Point mutations in an antibody Fv modelled against a Brucellaceae DUF2293 protein

A helical histidine, approached by both antibody chains, distinguishes the site examined here on a DUF2293 domain-containing protein from Brucellaceae. All structures and binding outcomes described are computed, and none comes from an assay.

Target sequence: MAVSAKRRKDIAQALTLLAPRMPFYDAEQIREAASAPHMRALTAQNAVRLAALAYIRHIYTDYDKLRDEGLDKDSALYWINDQVIEILNQWSATKLMSDSDHSIIP

Starting Fv: VH: EVQLVESGGGLVQPGGSLKLSCAASGFTRSYFFIHWVRQASGKGLEWVGRIKMNGDSSATAYAASMRGRLTISRDDSKNTAFLQMNSLKSDDTAMYYCVIETVDIFPQWGQGTLVTVSS VL: DIVMTQSPLSLSVTPGEPASISCRSSQSLLDVYGLNYLEWYLQKPGQSPQPLIYLASIRASGVPDRFSGSGSGTDFTLKIIRVEAEDAGTYYCMQSISKARTFGQGTRLEIK

Modelled complex:
């Protein structure tokens, strides 16, 4: 099932708003993941937040290595936190980690 | 549209080996995971293992009950994951599904390939 | 492994009436970001499982709004407001907080 042209535009706009300095190569991959049909129930911003944070975690951190070594998800997230923050700063994307006290999906 | 096609199922004798393939078509340049999930006739779903595709490392993991008998591998140029099963037992008779994981969820399942282990 | 327990294991419903299925996990599925890693699937006879709900409450693509998911931590519920004939099949919950995914036993929904 194809995603509409309007939805793709909304995703691209959300990416620019949330992560204005994201490198083009990473942006292509994150935009594609956020545009997947199964993400359609989310707002464009929340689809981008989930896709970007998963991408950073799996591409730019030791998360998968730590999980394979036996750490549970929260422990792995704790150990990689500095790695995530470094990428978010490079991308001017601290808004990806929402203001919400209880969830990154407001 | 992404499609998953499993192949390589069939009839094998106990103690035999079989290699299953999962080909993802229409998929992107980004990382993703391929998982294997099996289901014996009339039974529930059981996770078997996974591999990371299109990444710097393959990040494999296996169900504890299957460890030592399975190897999951990949060919990124063909967007294909493989499940090598050895020392097969009658309890391994099941439909084997491949499943894509993206953004930590399972949005897409294949149609399955049947493995029958019978003497 | 995280044990997932569904109830009921079988349910027979008249078309147009509601249905509710419970799923409980042996450990919390809530991560530090506040996301609940619980998914629901429907498997119709002779088919592969199809996604219904992810992150406990978000409907998958193409899923009608009569399906809803709720819950947090260890207790989760799938509800169907008005059951239709096409809803028949076996429903599974699955946790995805662990790399080793585990499923509930399944709930068979029959239409009277």
């Amino acid at each position: 099932m194809a995603v509409s042209a309007k939805r793709r535009k909304d995703i691209a706009q959300a990416l620019t708003l949330l992560a204005p300095r994201m490198p083009f190569y990473d942006a292509e991959q994150i935009r594609e993941a956020a545009s997947a049909p199964h993400m359609r129930a989310l707002t464009a911003q929340n689809a981008v937040r989930l896709a970007a944070l998963a991408y950073i975690r799996h591409i730019y951190t030791d998360y998968d290595k730590l999980r394979d070594e036996g750490l549970d998800k929260d422990s792995a997230l704790y150990w990689i936190n500095d790695q995530v923050i470094e990428i978010l700063n490079q991308w001017s994307a601290t808004k990806l980690m929402s203001d919400s006290d209880h969830s990154i999906i407001p | 549209e992404v499609q998953l096609v499993e192949s390589g199922g069939g009839l094998v004798q106990p103690g035999g080996s079989l290699k299953l393939s999962c080909a993802a078509s229409g998929f992107t340049r980004s990382y993703f995971f391929i998982h294997w999930v099996r289901q014996a006739s009339g039974k529930g779903l059981e996770w078997v293992g996974r591999i990371k595709m299109n990444g710097d490392s393959s990040a494999t993991a296996y169900a504890a009950s299957m460890r030592g008998r399975l190897t999951i591998s990949r060919d990124d140029s063909k967007n294909t994951a493989f499940l090598q099963m050895n020392s097969l037992k009658s309890d391994d008779t099941a439909m084997y599904y491949c499943v894509i994981e993206t953004v930590d969820i399972f949005p897409q399942w294949g149609q399955g390939t049947l493995v029958t282990v019978s003497s | 492994d995280i044990v997932m327990t569904q109830s009921p294991l079988s349910l027979s419903v008249t078309p147009g009436e509601p249905a509710s299925i419970s799923c409980r996990s042996s450990q919390s599925l809530l991560d530090v970001y506040g996301l609940n890693y619980l998914e629901w699937y429907l498997q119709k006879p002779g088919q592969s499982p199809q996604p219904l709900i992810y992150l406990a409450s978000i409907r998958a693509s193409g899923v009608p709004d009569r399906f809803s998911g709720s819950g947090s931590g260890t207790d989760f519920t799938l509800k169907i407001i008005r059951v239709e004939a096409e809803d028949a099949g076996t429903y599974y919950c699955m946790q995805s907080i662990s790399k080793a995914r585990t499923f509930g036993q399944g709930t068979r929904l029959e239409i009277k």

Residues are numbered sequentially along each chain, not by an antibody convention. The histidine, target His38, meets heavy-chain CDR-H3 and a light-chain framework tyrosine. Each variant is built on, and compared with, the best design so far, called the current lead, which is initially the starting Fv.

The first variant is heavy-chain p.Asn54Arg + light-chain p.Asp31Ser. The CDR-H2 asparagine has no persistent partner on the target, while the CDR-L1 aspartate lies against target Lys73. The pair ranks far worse and is dropped. The Fv cannot be placed reliably, so no new contacts can be described. Removing a negative charge beside a lysine may contribute, but the two effects are not separated.

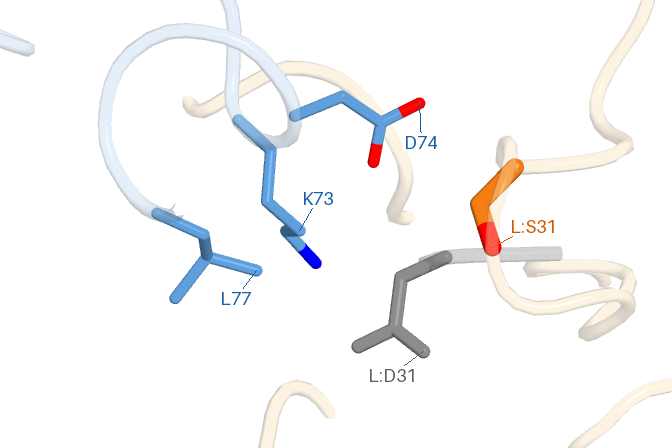
Light-chain p.Asp31Ser, with the old side chain gray, the new one orange, and target Lys73, Asp74 and Leu77 blue. The close-ups each come from a single predicted structure, whose polar contacts are dashed; some don't hold up in repeat predictions, and the text doesn't count them.

In heavy-chain p.Thr28Pro + light-chain p.Ser98Thr, the original CDR-H1 threonine hydrogen-bonds to target Glu32, and the CDR-L3 serine only grazes target Arg67. This variant is a poorer predicted binder and is not kept. Proline still touches the glutamate but forms no hydrogen bond, although the heavy-chain Arg29 backbone gains one. The new light-chain threonine remains peripheral. Heavy-chain Tyr31 loses target Tyr55, suggesting that proline's constrained backbone may shift the loop.

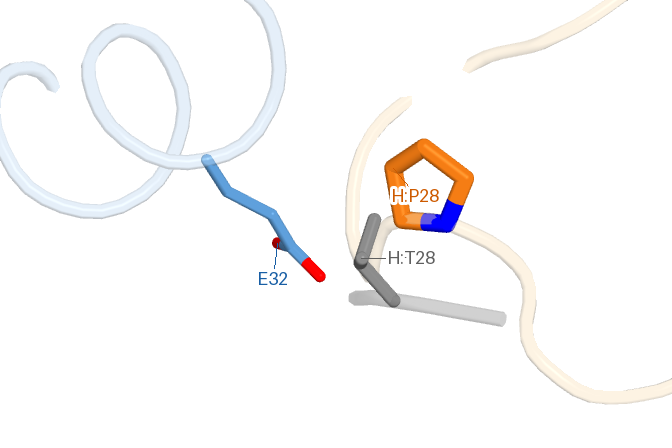
Heavy-chain p.Thr28Pro beside target Glu32.

Heavy-chain p.Tyr31Leu + light-chain p.Tyr54Met replaces two tyrosines. The first, in CDR-H1, rests on target Ala54, Tyr55, His58 and Ile59; the second, in the framework, contacts target His38 and hydrogen-bonds to its backbone. The combination is predicted to be strongly deleterious and is discarded. No dependable arrangement of the complex emerges. Aliphatic side chains may substitute poorly for flat rings, though either mutation could dominate.

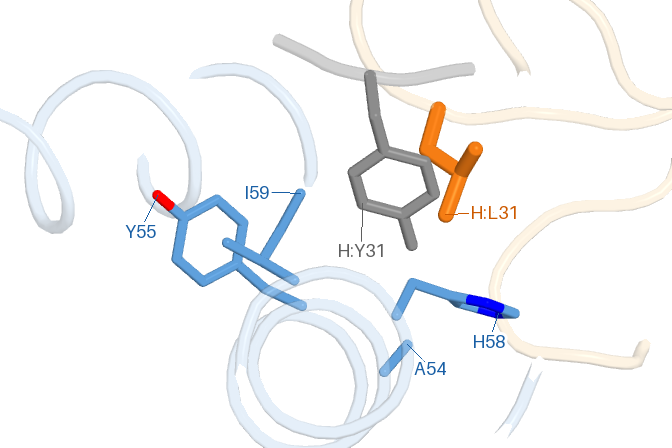
Heavy-chain p.Tyr31Leu with target Ala54, Tyr55, His58 and Ile59.

Light-chain p.Tyr37Leu alters a CDR-L1 tyrosine that leans on target Lys73. It is predicted to weaken binding greatly, leaving the starting Fv as the current lead. Leucine scarcely reaches the lysine, and light-chain Val32 loses its backbone hydrogen bond to target Asp74, although light-chain Asp31 gains a salt bridge to the lysine. In this background, the ring may help seat the loop.

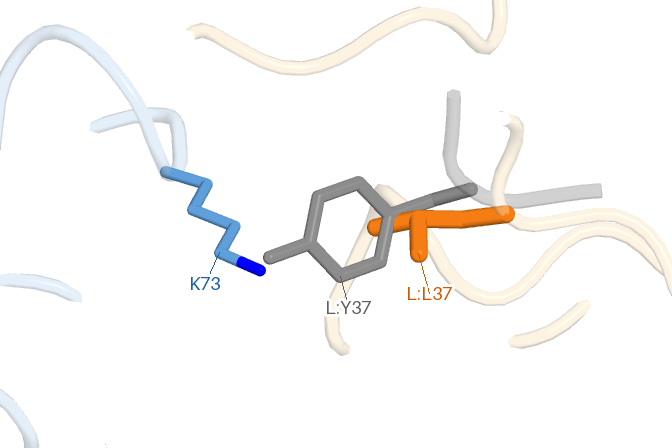
Light-chain p.Tyr37Leu beside target Lys73.

Heavy-chain p.Thr102Ile changes a CDR-H3 threonine that hydrogen-bonds to target His38. The variant ranks better and becomes the current lead. Isoleucine lies against the histidine, with a backbone hydrogen bond preserving a polar link. In CDR-H1, heavy-chain Phe27 now reaches target Glu32 and Ala33, and the heavy-chain Arg29 backbone bonds to that glutamate. The gain plausibly reflects both added nonpolar surface and closer seating of the neighbouring loop.

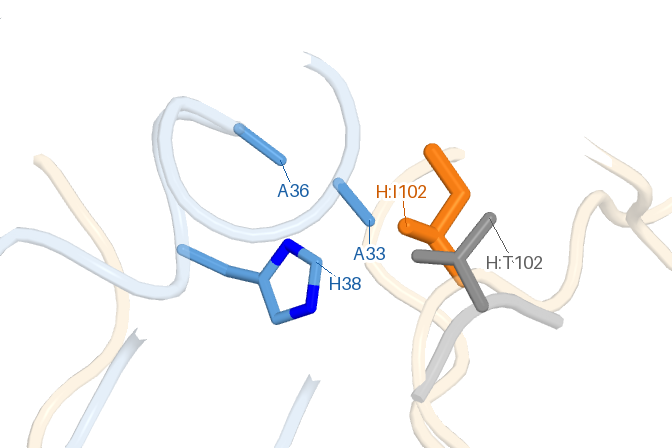
Heavy-chain p.Thr102Ile with target Ala33, Ala36 and His38.

Heavy-chain p.Tyr31Gly removes the CDR-H1 side chain that now contacts target Tyr55, His58 and Ile59. The mutation is computed to be highly unfavorable and is rejected. Glycine only brushes the latter two residues. New contacts elsewhere, including a salt bridge from heavy-chain Asp104 to target Lys73, do not compensate. The likely cost is an uncovered helical patch, perhaps with added loop flexibility.

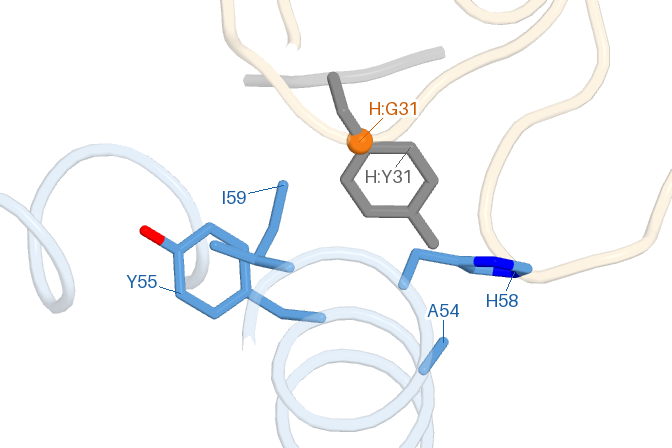
Heavy-chain p.Tyr31Gly with target Ala54, Tyr55, His58 and Ile59.

Heavy-chain p.Phe27Val + light-chain p.Leu55Ile affects the CDR-H1 ring on target Glu32 and Ala33 and a CDR-L2 leucine on target Ile105. The result is a much poorer predicted binder and is set aside. Isoleucine preserves the leucine's contact, but valine has no stable partner, and heavy-chain Thr28 and Ser30 lose backbone hydrogen bonds to target Glu32. This points to the missing ring, although neither mutation is tested alone.

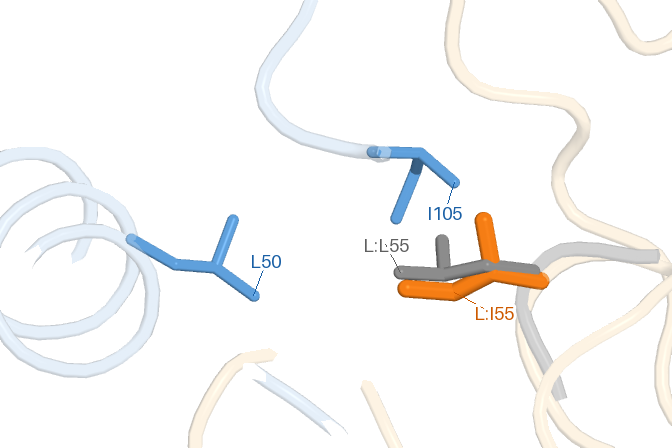
Light-chain p.Leu55Ile with target Leu50 and Ile105.

In heavy-chain p.Val103Tyr + light-chain p.Leu35Lys, the original CDR-H3 valine sits among target Ala33, Met39, Leu50 and Ala51, and the CDR-L1 leucine meets target Ile104 and Ile105. The variant ranks far worse, so the current lead stands. Its modelled orientation is too uncertain to assign contacts. Tyrosine may overfill a small hydrophobic pocket, lysine may bring charge against a nonpolar surface, or both.

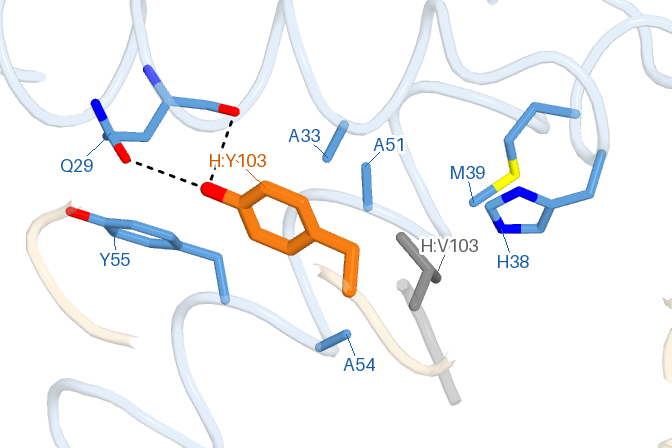
Heavy-chain p.Val103Tyr amid target residues including Ala33, His38, Met39 and Ala51.

Heavy-chain p.Ile102Gln + light-chain p.Tyr54Met changes a CDR-H3 residue and a framework residue that each touch and hydrogen-bond to target His38. Together they are predicted to weaken binding and are not retained. Both replacements still contact the histidine, and glutamine keeps the backbone hydrogen bond, but methionine, lacking a hydroxyl, makes none. Heavy-chain Phe27 also leaves target Glu32 and Ala33. Either loss could account for the decline.

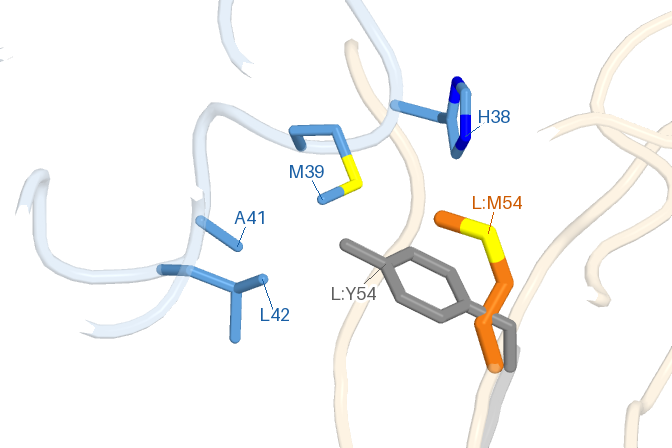
Light-chain p.Tyr54Met with target His38, Met39, Ala41 and Leu42.

Light-chain p.Leu55Val + p.Ser61Asp alters CDR-L2, where the leucine touches target Ile105 and the serine touches target Pro37. The pair is computed to be unfavorable and is dropped. Valine keeps the leucine's partner, while aspartate reaches target Met1 and forms a salt bridge with target Arg40. However, light-chain Tyr54 loses its hydrogen bond to the target His38 backbone, which may outweigh the new charge pair.

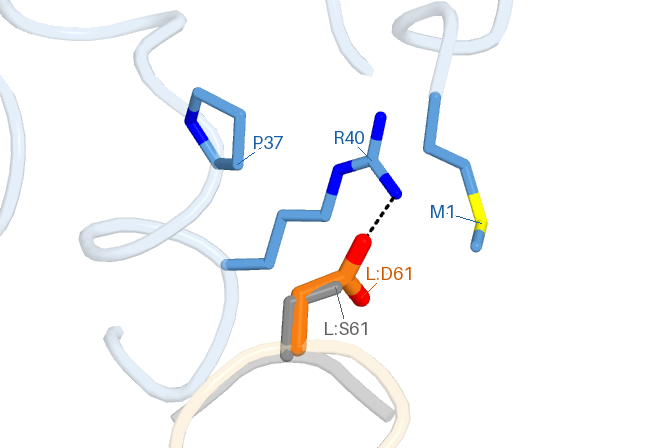
Light-chain p.Ser61Asp with target Met1, Pro37 and Arg40.

Heavy-chain p.Ala59Arg + light-chain p.Ile58Tyr replaces a CDR-H2 alanine beside target Asp64 and a CDR-L2 isoleucine against target Leu42, Ile105 and Pro106. This variant is a better predicted binder, and both mutations enter the current lead. Arginine extends along target Asp64 and Lys65 and forms a salt bridge with target Asp68, while tyrosine covers target Ala41, Leu42 and Ile105. Charge complementarity and a broad aromatic face may both help, in unknown proportions.

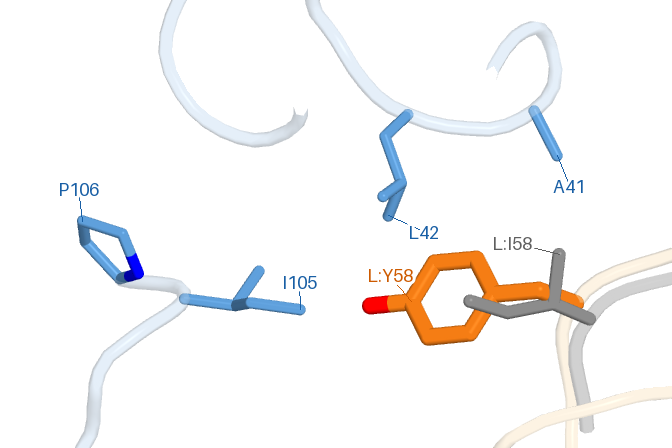
Light-chain p.Ile58Tyr with target Ala41, Leu42, Ile105 and Pro106.

Heavy-chain p.Ser30Asn + p.Phe33Asn changes CDR-H1 residues that contact target Gln29 and His58, respectively. Predicted binding weakens sharply, and neither is kept. The first asparagine only skims target Tyr25 and Gln29, and the second makes no lasting contact. Heavy-chain Arg29 also loses a salt bridge to target Glu28. Loss of aromatic packing on the histidine, with wider disturbance of the loop, is a plausible cause.

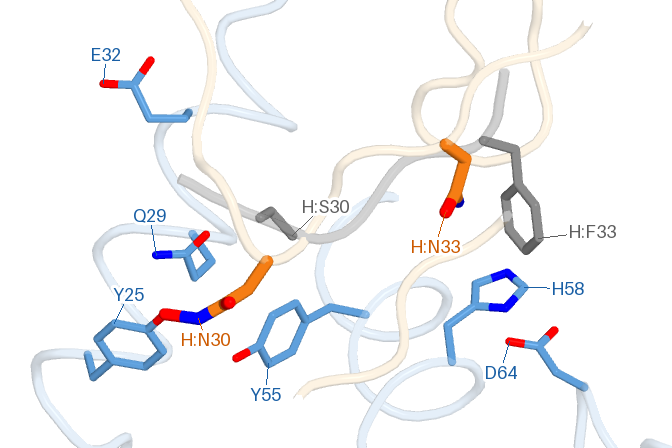
Heavy-chain p.Ser30Asn + p.Phe33Asn with target residues including Tyr25, Gln29 and His58.

Light-chain p.Lys99Pro replaces a CDR-L3 lysine that hydrogen-bonds to the backbone of target Asp68. It is predicted to be neutral and is not adopted. Proline instead rests against target Arg67, and heavy-chain Ser30 regains a backbone hydrogen bond to target Glu32. The gains and losses appear roughly to cancel.

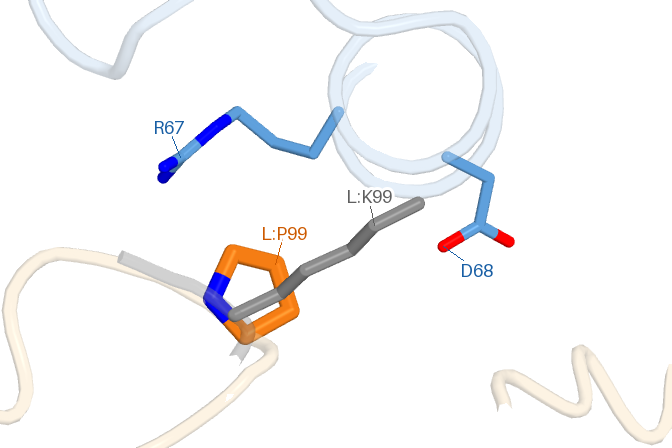
Light-chain p.Lys99Pro with target Arg67 and Asp68.

Light-chain p.Tyr37Leu recurs on the current lead, where the CDR-L1 tyrosine both touches and hydrogen-bonds to target Lys73. Here it ranks about the same, and tyrosine stays. Leucine loses the hydrogen bond but remains against the lysine, with other contacts intact. The contrast with its earlier large penalty suggests that the loop depends less on this ring once the rest of the interface has changed.

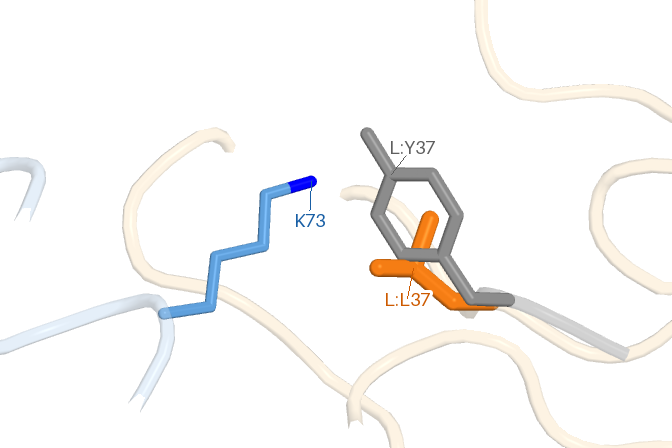
Light-chain p.Tyr37Leu next to target Lys73.

Heavy-chain p.Tyr31Phe + light-chain p.Ser61Asp changes the CDR-H1 tyrosine on target Tyr55, His58 and Ile59 and the CDR-L2 serine on target Pro37. Predicted binding is essentially unchanged, and the current lead is retained. Phenylalanine preserves the tyrosine's contacts, suggesting that the ring matters more than the hydroxyl. Aspartate again pairs with target Arg40 without evident net benefit, although opposing effects of the two mutations cannot be excluded.

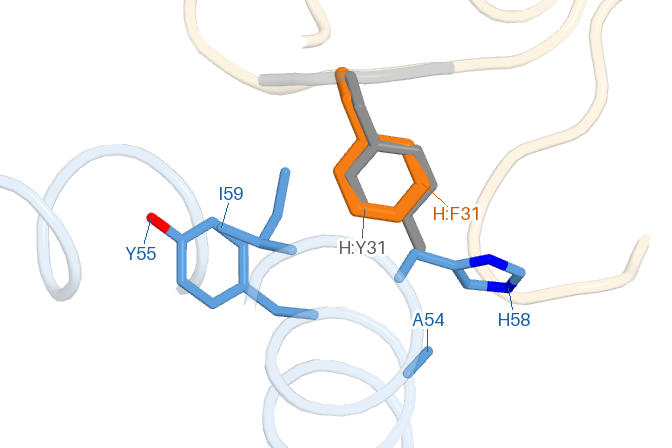
Heavy-chain p.Tyr31Phe with target Ala54, Tyr55, His58 and Ile59.

In heavy-chain p.Arg59His + p.Pro107Glu, the outgoing CDR-H2 arginine contacts target Asp64 and Lys65 and pairs with target Asp68, while the CDR-H3 proline touches target His38. The combination is predicted to be beneficial and becomes the current lead. The new histidine lies against both aspartates and hydrogen-bonds to target Asp68. Glutamate contacts target Pro37 and hydrogen-bonds to both the side chain and backbone of target His38, which heavy-chain Ile102 no longer engages. This polar network may drive the gain, but neither mutation is isolated.

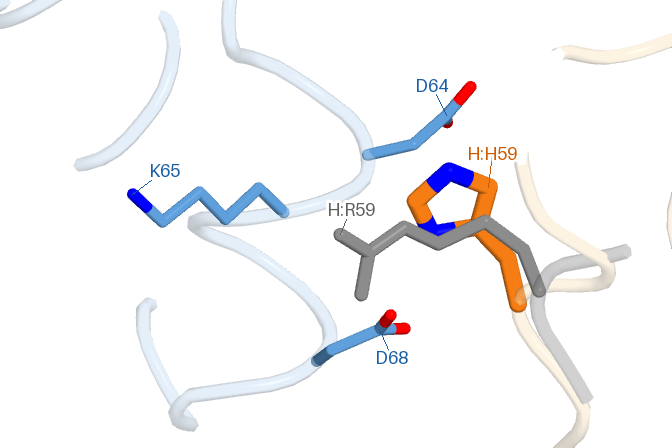
Heavy-chain p.Arg59His with target Asp64, Lys65 and Asp68.

This variant is the best overall, ranking far better than the starting Fv, with a confidently predicted interface. Relative to the start, it carries heavy-chain p.Ala59His + p.Thr102Ile + p.Pro107Glu and light-chain p.Ile58Tyr.

Final Fv: VH: EVQLVESGGGLVQPGGSLKLSCAASGFTRSYFFIHWVRQASGKGLEWVGRIKMNGDSSHTAYAASMRGRLTISRDDSKNTAFLQMNSLKSDDTAMYYCVIEIVDIFEQWGQGTLVTVSS VL: DIVMTQSPLSLSVTPGEPASISCRSSQSLLDVYGLNYLEWYLQKPGQSPQPLIYLASYRASGVPDRFSGSGSGTDFTLKIIRVEAEDAGTYYCMQSISKARTFGQGTRLEIK

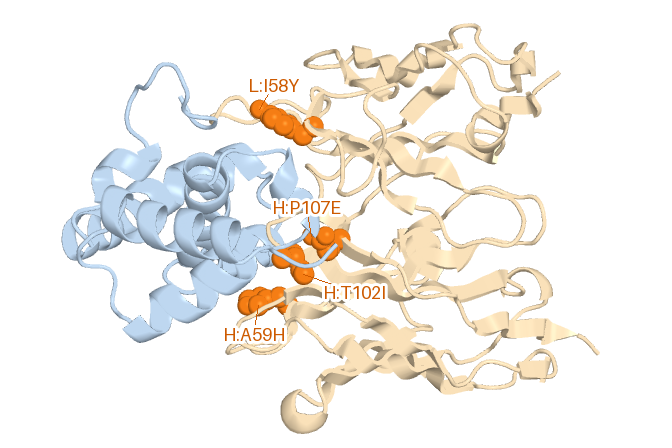
The final complex, with the target pale blue, the Fv pale orange, and side chains that differ from the start as orange spheres.

The predictions favor a binder that surrounds target His38 with packing and hydrogen bonds, here from heavy-chain Ile105 and Glu107 and light-chain Tyr54. Isoleucine at heavy-chain position 102 is the only gain shown singly, although its direct contact later disappears. Compact, nonpolar heavy-chain Val103 occupies the pocket by target Met39 and Leu50. Aromatic rings appear preferred at heavy-chain position 27, against target Glu32 and Ala33, and at heavy-chain positions 31 and 33, around target His58. Light-chain Tyr33 and Tyr58 cover nonpolar surface at target Leu77 and Leu42, respectively. Target Asp64 and Asp68 are met by basic or hydrogen-bonding side chains at heavy-chain positions 50, 52 and 59, while heavy-chain Asp104 and light-chain Asp31 pair with target Arg57 and Lys73, though several of these positions are never varied.

The predictions disfavor variants that strip rings from CDR-H1, lose the light-chain Tyr54 hydrogen bond, or put bulk into the small pocket and charge onto nonpolar surface, with the caveat that most of this evidence comes from paired mutations. An added salt bridge to target Arg40 brings no evident predicted advantage, and tolerance of a mutation in one background should not be assumed in another.